The target is the ACT domain of human tryptophan 5-hydroxylase 1.

Target sequence: SLIFSLKNEVGGLIKALKIFQEKHVNLLHIESRKSKRRNSEFEIFVDCDINREQLNDIFHLLKSHTNVLSVNLPDN

Starting nanobody, numbered sequentially along the chain: QVQLVESGGGVVQPGRSLRLSCAASGFTGRILLEGWYRQAPGKQRELVASILDYDGSTNYADSVKGRFTISRDNSKNTMYLQMNSLKPEDTAVYYCAKIGYRSLIVRLYWGQGTQVTVSS

Co-folded model of the target and the binder:
């Protein structure tokens, strides 16, 4: 799973979703919650089915548009 | 109260076509992404096709490219999946899905599913 935060704007979310679509990510779950640390940000929790190569590609693209907070990989 | 209702599933012979429909109601805010998923018995639910509402771009699983077409009719608030040249491997429950955004709330919504069975 992935957790990343965005400014309080939908533009960043659209960019993230575009990355997922372009990389053929199998999104299984997505939800938002308010960031307890910063008032103008919200956290996006994503559960998806990706391998390590896809993860590396996605991680670098997301870092240029978001704050990536945590990544939890499935068991090998 | 968001509702997604699929229709158009059934039992067909290999090589035939089906058209699935997804009618949506109860959405407020913006729809950001729409798509079709499928789940065969004993397998994980997998993405089949999606549309990114921002620019209308589409994405297809490799296994369905050239055979399936996703589309939408915004005047009817309905999304479609045209499935041509059906194979036994396409047998699954098909779910429509949408990601909505409103006031910092993001959620992936699912329909109840419609069965597609391809067998001779």
């Amino acid at each position: 799973s992935l957790i990343f935060s965005l400014k309080n704007e939908v533009g960043g979310l659209i960019k993230a979703l575009k990355i997922f679509q372009e990389k053929h990510v199998n999104l299984l779950h997505i939800e938002s919650r308010k960031s307890k640390r910063r008032n103008s940000e919200f956290e996006i929790f994503v559960d998806c089915d990706i391998n390590r190569e896809q993860l590396n590609d996605i991680f670098h693209l997301l870092k240029s548009h978001t704050n990536v907070l945590s990544v939890n990989l499935p068991d090998n | 109260q968001v509702q997604l209702v699929e229709s158009g599933g059934g039992v067909v012979q290999p090589g035939r076509s089906l058209r699935l429909s997804c009618a949506a109601s109860g959405f407020t805010g913006r729809i950001l992404l729409e798509g079709w998923y499928r789940q065969a018995p004993g397998k994980q639910r997998e993405l089949v096709a999606s549309i990114l509402d921002y620019d209308g771009s589409t994405n297809y699983a490799d296994s369905v490219k050239g055979r399936f077409t996703i589309s939408r009719d915004n005047s009817k608030n309905t999304m479609y999946l045209q499935m041509n040249s059906l194979k036994p491997e396409d047998t699954a429950v098909y779910y429509c899905a949408k990601i909505g955004y409103r006031s910092l709330i993001v959620r992936l919504y699912w329909g109840q599913g419609t069965q597609v069975t391809v067998s001779s």

All structures and binding outcomes here are computed predictions, not measurements.

Binder L104, in CDR3, rests against target N8 and F42 and makes a backbone hydrogen bond to S32. Is L104G predicted to make the binder stick better?

Yes, predicted binding improves, and this design becomes the template for the next step. The glycine backbone bonds to target N8, while binder I105 takes over contact with target F42 and binder V106 reaches target E31. Leucine may have kept its neighbours from settling.

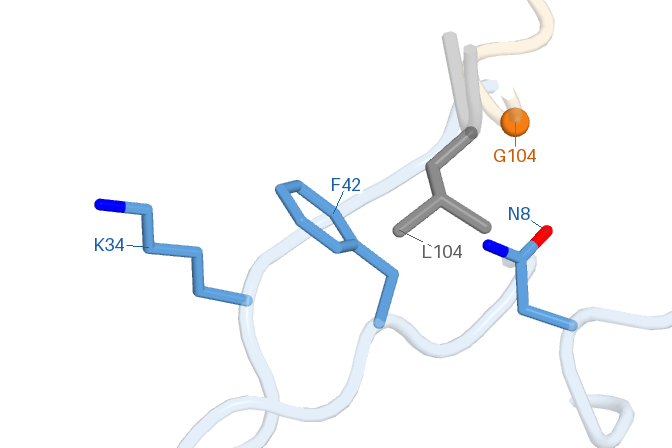
L104G near target N8, K34 and F42, with the old side chain gray, the new residue orange and target residues blue. Throughout, dashed lines are the polar contacts of just the one model drawn; the text follows the consensus of the predictions, so the two can differ.

Binder V106 nestles among target L13, I30, E31, S32 and I44, pairing its backbone with that of S32. Does V106M raise, lower or preserve predicted binding?

It lowers it sharply, so valine stays. The binder can no longer be placed reliably, leaving no contacts to interpret. Methionine may be too long for this site.

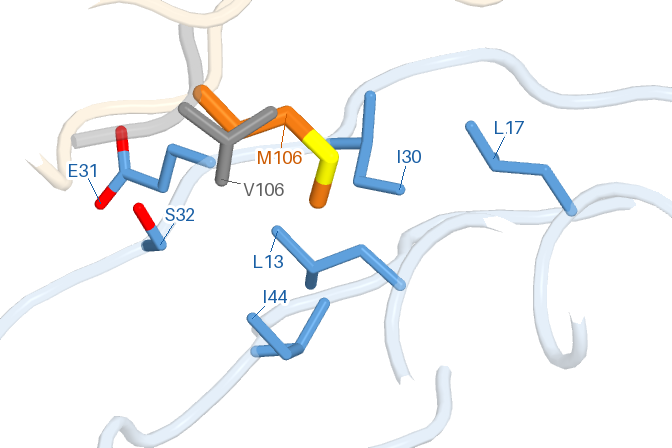
V106M among target L13, L17, I30, E31, S32 and I44.

Binder R30, in CDR1, only grazes target V10 and I14. Would R30L likely compromise the modelled hold?

Yes, the predicted hold weakens, and the change is dropped. Leucine just brushes target V10. Elsewhere, binder Y54 gains target K18, while binder G104 and I105 lose their links to target N8 and F42. The faint local contacts do not explain the result.

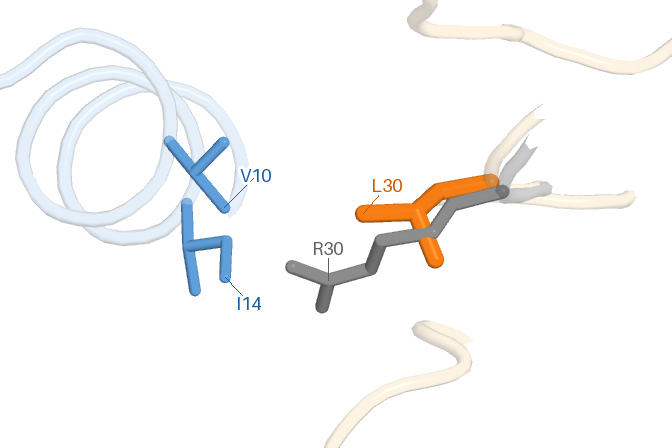
R30L beside target V10 and I14.

Binder Y54, in CDR2, leans on I14 in a target helix. Does Y54S reduce predicted affinity?

No, it leaves it about as is, and the template keeps tyrosine. Serine hardly reaches target I14, and some contacts elsewhere fade, but binder framework residues Q44 and L47 gain hydrogen bonds to target D49 and H24. The ring seems dispensable, or those gains compensate.

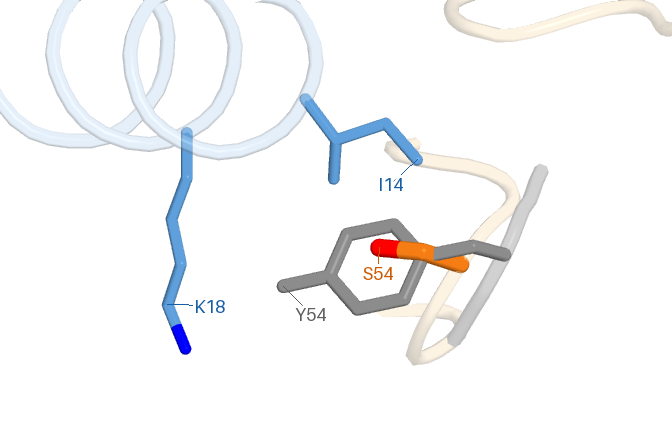
Y54S near target I14 and K18.

Is the binder expected to stick better with V106S, which replaces the valine lying between target L13, I30, E31, S32 and I44?

No, predicted binding stays roughly where it was, and the template is unchanged. Serine gives up the nonpolar contacts but keeps the backbone bonds to target S32 and adds a side-chain hydrogen bond to it. That bond may offset the lost packing.

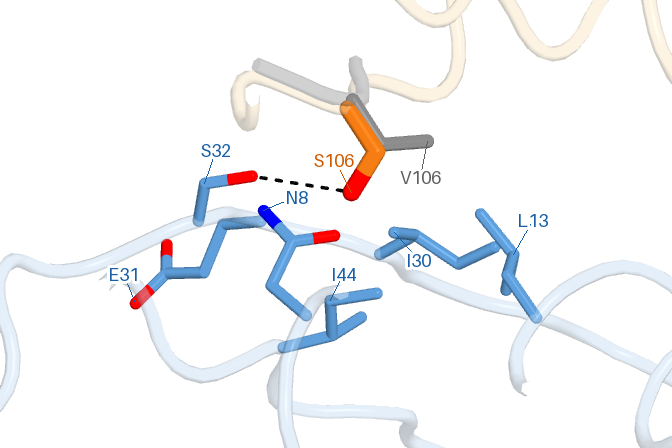
V106S among target N8, L13, I30, E31, S32 and I44.

Binder L108, in CDR3, lies against H29 on a target strand. Does L108I raise, lower or preserve computed binding?

It lowers it, so the change is set aside. Isoleucine contacts target I30 instead, and binder G104, I105 and V106 lose interactions with target N8, F42 and S32, respectively. Branching next to the backbone may nudge the loop out of alignment.

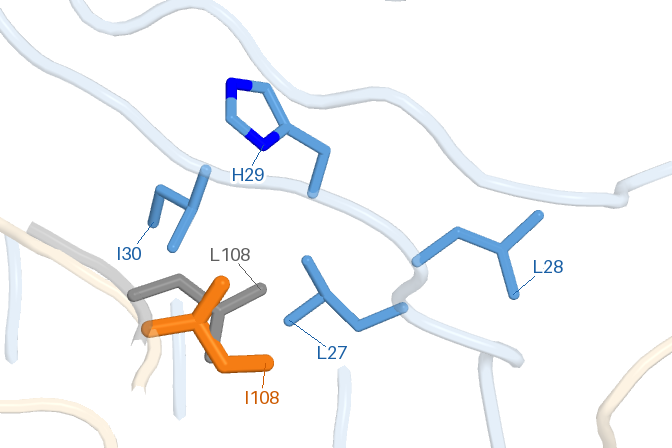
L108I alongside target L27, L28, H29 and I30.

Binder S103, in CDR3, has no lasting target contact, while binder L108 touches target H29. Would S103D+L108M likely compromise the modelled hold?

Unlikely; the hold is predicted to tighten, and both changes enter the template. Aspartate also finds no steady partner, but methionine stretches along target L27, L28, H29 and I30, pairing backbones with I30. Its flexible, unbranched side chain plausibly suits this strand, although the step does not separate the two changes.

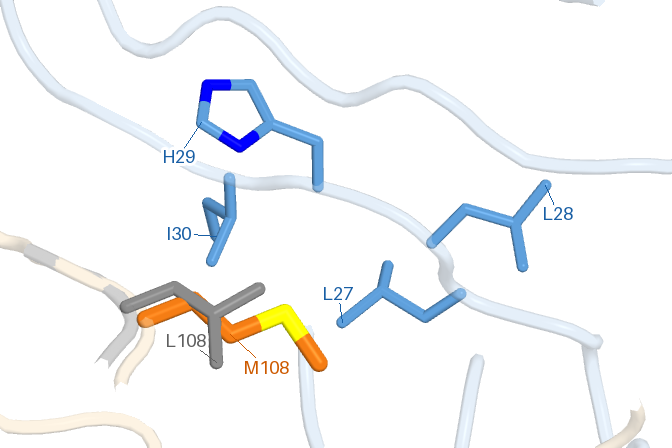
L108M alongside target L27, L28, H29 and I30.

In CDR2, binder S57 makes a backbone hydrogen bond to target Q21, which binder T58 only skims. Does S57H+T58Q reduce predicted affinity?

Yes, it reduces it greatly, and neither change is kept. No dependable bound arrangement emerges. The larger side chains may crowd the region around target Q21, but either change could be responsible.

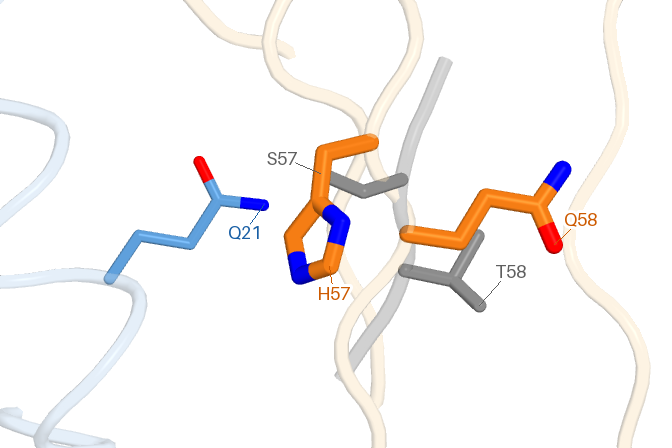
S57H+T58Q beside target Q21.

Binder I105 now lightly touches target S32, and binder V106 still sits among target L13, I30, E31, S32 and I44. Is I105Q+V106H predicted to make the binder stick better?

No, predicted binding becomes much worse, and the template stands. Glutamine settles against target S32. Histidine keeps the backbone pairing and bonds to target N8, but loses packing with I30, E31 and S32. A bulky polar ring may fit poorly here, though glutamine could share the blame.

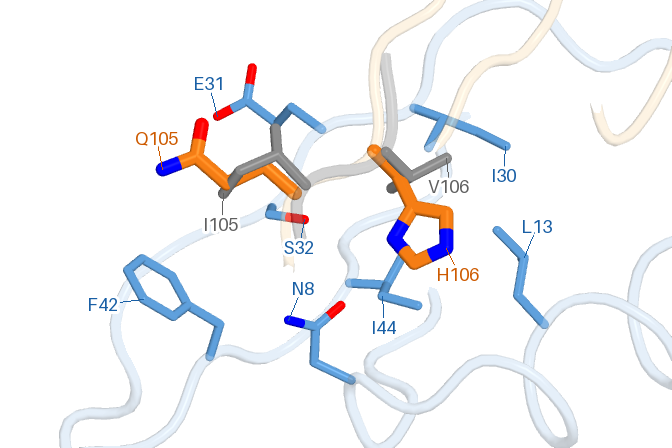
I105Q+V106H among target N8, L13, I30, E31, S32, F42 and I44.

Binder L52, in CDR2, covers target helix residues L17, K18 and Q21, while binder M108 spans target L27 through I30. Does L52S+M108V raise, lower or preserve predicted binding?

It lowers it severely, so the pair is discarded. The binder's position becomes too uncertain to assign contacts. Shortening both side chains probably strips nonpolar support from helix and strand together, and valine repeats the branching of isoleucine at binder position 108.

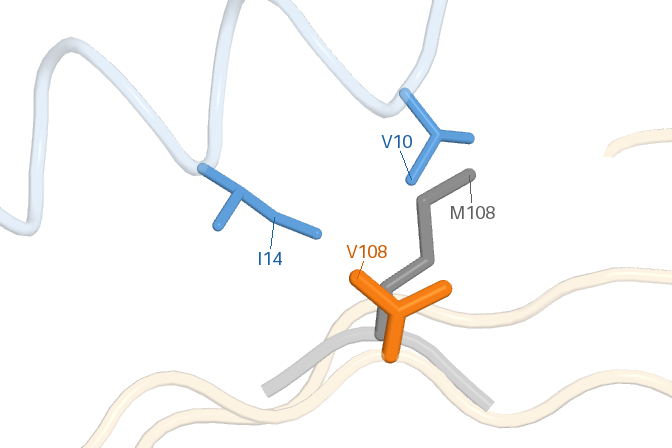
M108V, with the old binder overlaid on the new pose and target V10 and I14 drawn.

Binder L52 lies across target L17, K18 and Q21, and binder G104 only brushes target N8, S32 and F42. Would L52R+G104Q likely compromise the modelled hold?

Yes, the predicted loss is large, and the template stays. Glutamine meets target F42 and makes backbone bonds to N8 and S32. Arginine bonds to target Q21 but loses L17. Placing a positive charge beside target K18 may be costly, though that change is not tested alone.

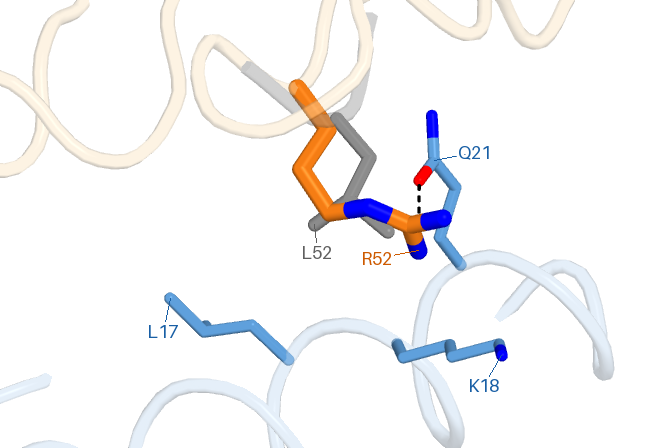
L52R against target L17, K18 and Q21.

Binder R30 skims target V10 and I14, while binder V106 fills the space by target L13, I30, E31, S32 and I44. Does R30V+V106W reduce predicted affinity?

Yes, it reduces it, and both changes are dropped. The new valine has no stable contact. Tryptophan stays bonded to target S32 but trades I30, E31 and I44 for E9 and V10, suggesting that it cannot fit the original space. Losing arginine may also matter, as with R30L.

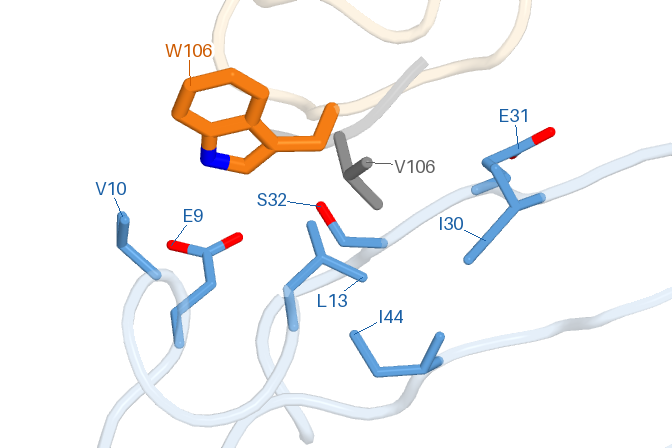
V106W among target E9, V10, L13, I30, E31, S32 and I44.

Binder L33, in CDR1, presses against target L17 and Q21. Is L33W expected to make the binder stick better?

Yes, predicted binding improves slightly, and tryptophan joins the template. It touches those same residues only lightly, and binder Y101 loses contact with target L13, so the contacts do not account for the small gain.

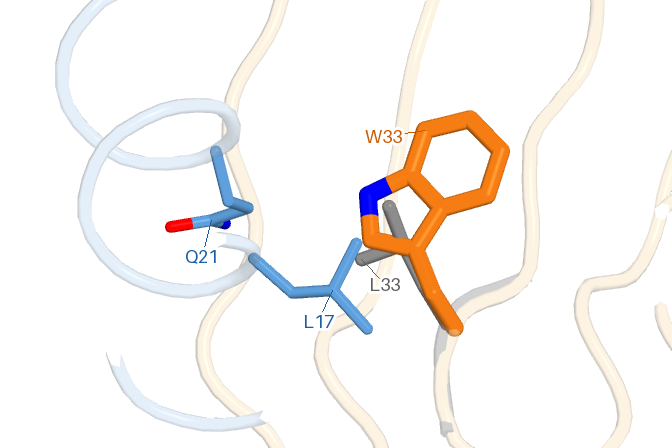
L33W near target L17 and Q21.

In this template, binder G104 makes a backbone hydrogen bond to target N8. Does G104K raise, lower or preserve computed binding?

It roughly preserves it, and glycine stays. Lysine keeps that bond, rests on target N8 and adds a backbone bond to S32. Binder W33 gains contact with target L17, F20 and Q21, while binder I105 loses target S32 and F42. These shifts may cancel, and size alone apparently does not explain leucine's earlier disadvantage.

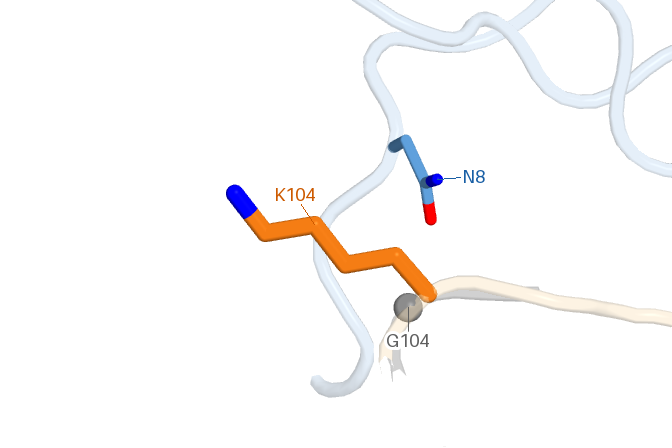
G104K beside target N8.

Binder S50, in CDR2, now only just reaches target Q21. Would S50Y likely compromise the modelled hold?

Yes, the predicted hold weakens greatly, so serine stays. Tyrosine lies against target Q21 and bonds to its backbone, but binder framework residues Y37, R45 and L47 lose interactions with target L27, N26 and H24, respectively. The ring may wedge the framework away from this target loop.

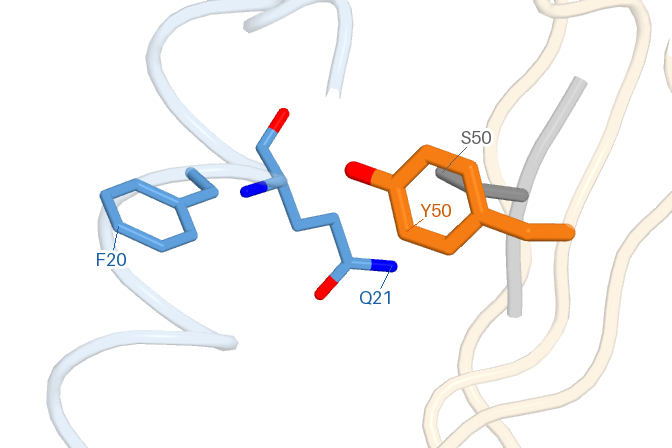
S50Y near target F20 and Q21.

The best design carries L33W+S103D+L104G+L108M. It is predicted to bind far better than the start, with moderate confidence in its modelled interface.

Final sequence: QVQLVESGGGVVQPGRSLRLSCAASGFTGRILWEGWYRQAPGKQRELVASILDYDGSTNYADSVKGRFTISRDNSKNTMYLQMNSLKPEDTAVYYCAKIGYRDGIVRMYWGQGTQVTVSS

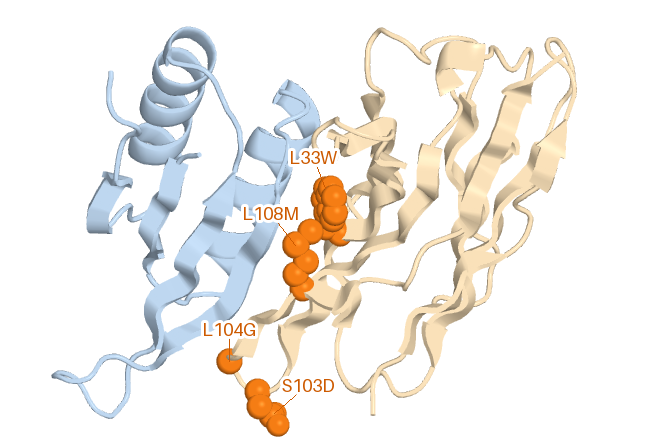
The whole final complex, with the target pale blue, the binder pale orange and side chains that differ from the start as orange spheres.

The predictions favor a CDR3 that pairs its backbone with target I30 and S32. Binder position 106 does best with compact valine or serine, and every design with something larger there fares worse. At binder 108, they favor methionine, tested together with D103, over side chains branched near the backbone. At binder 104, glycine outperforms leucine, and lysine does about as well as glycine.

Along the target helix, the favored binder keeps nonpolar L32 and L52 against target L17, with binder D55 forming a salt bridge to target K18, although binder positions 32 and 55 are never varied. Binder W33 offers a slight predicted benefit, and R30 is worth retaining despite its sparse contacts. Near target Q21, the predictions favor small polar residues at binder 50, 57 and 58. They argue against added bulk there, especially if it disturbs the framework's contacts with target H24, N26 and L27.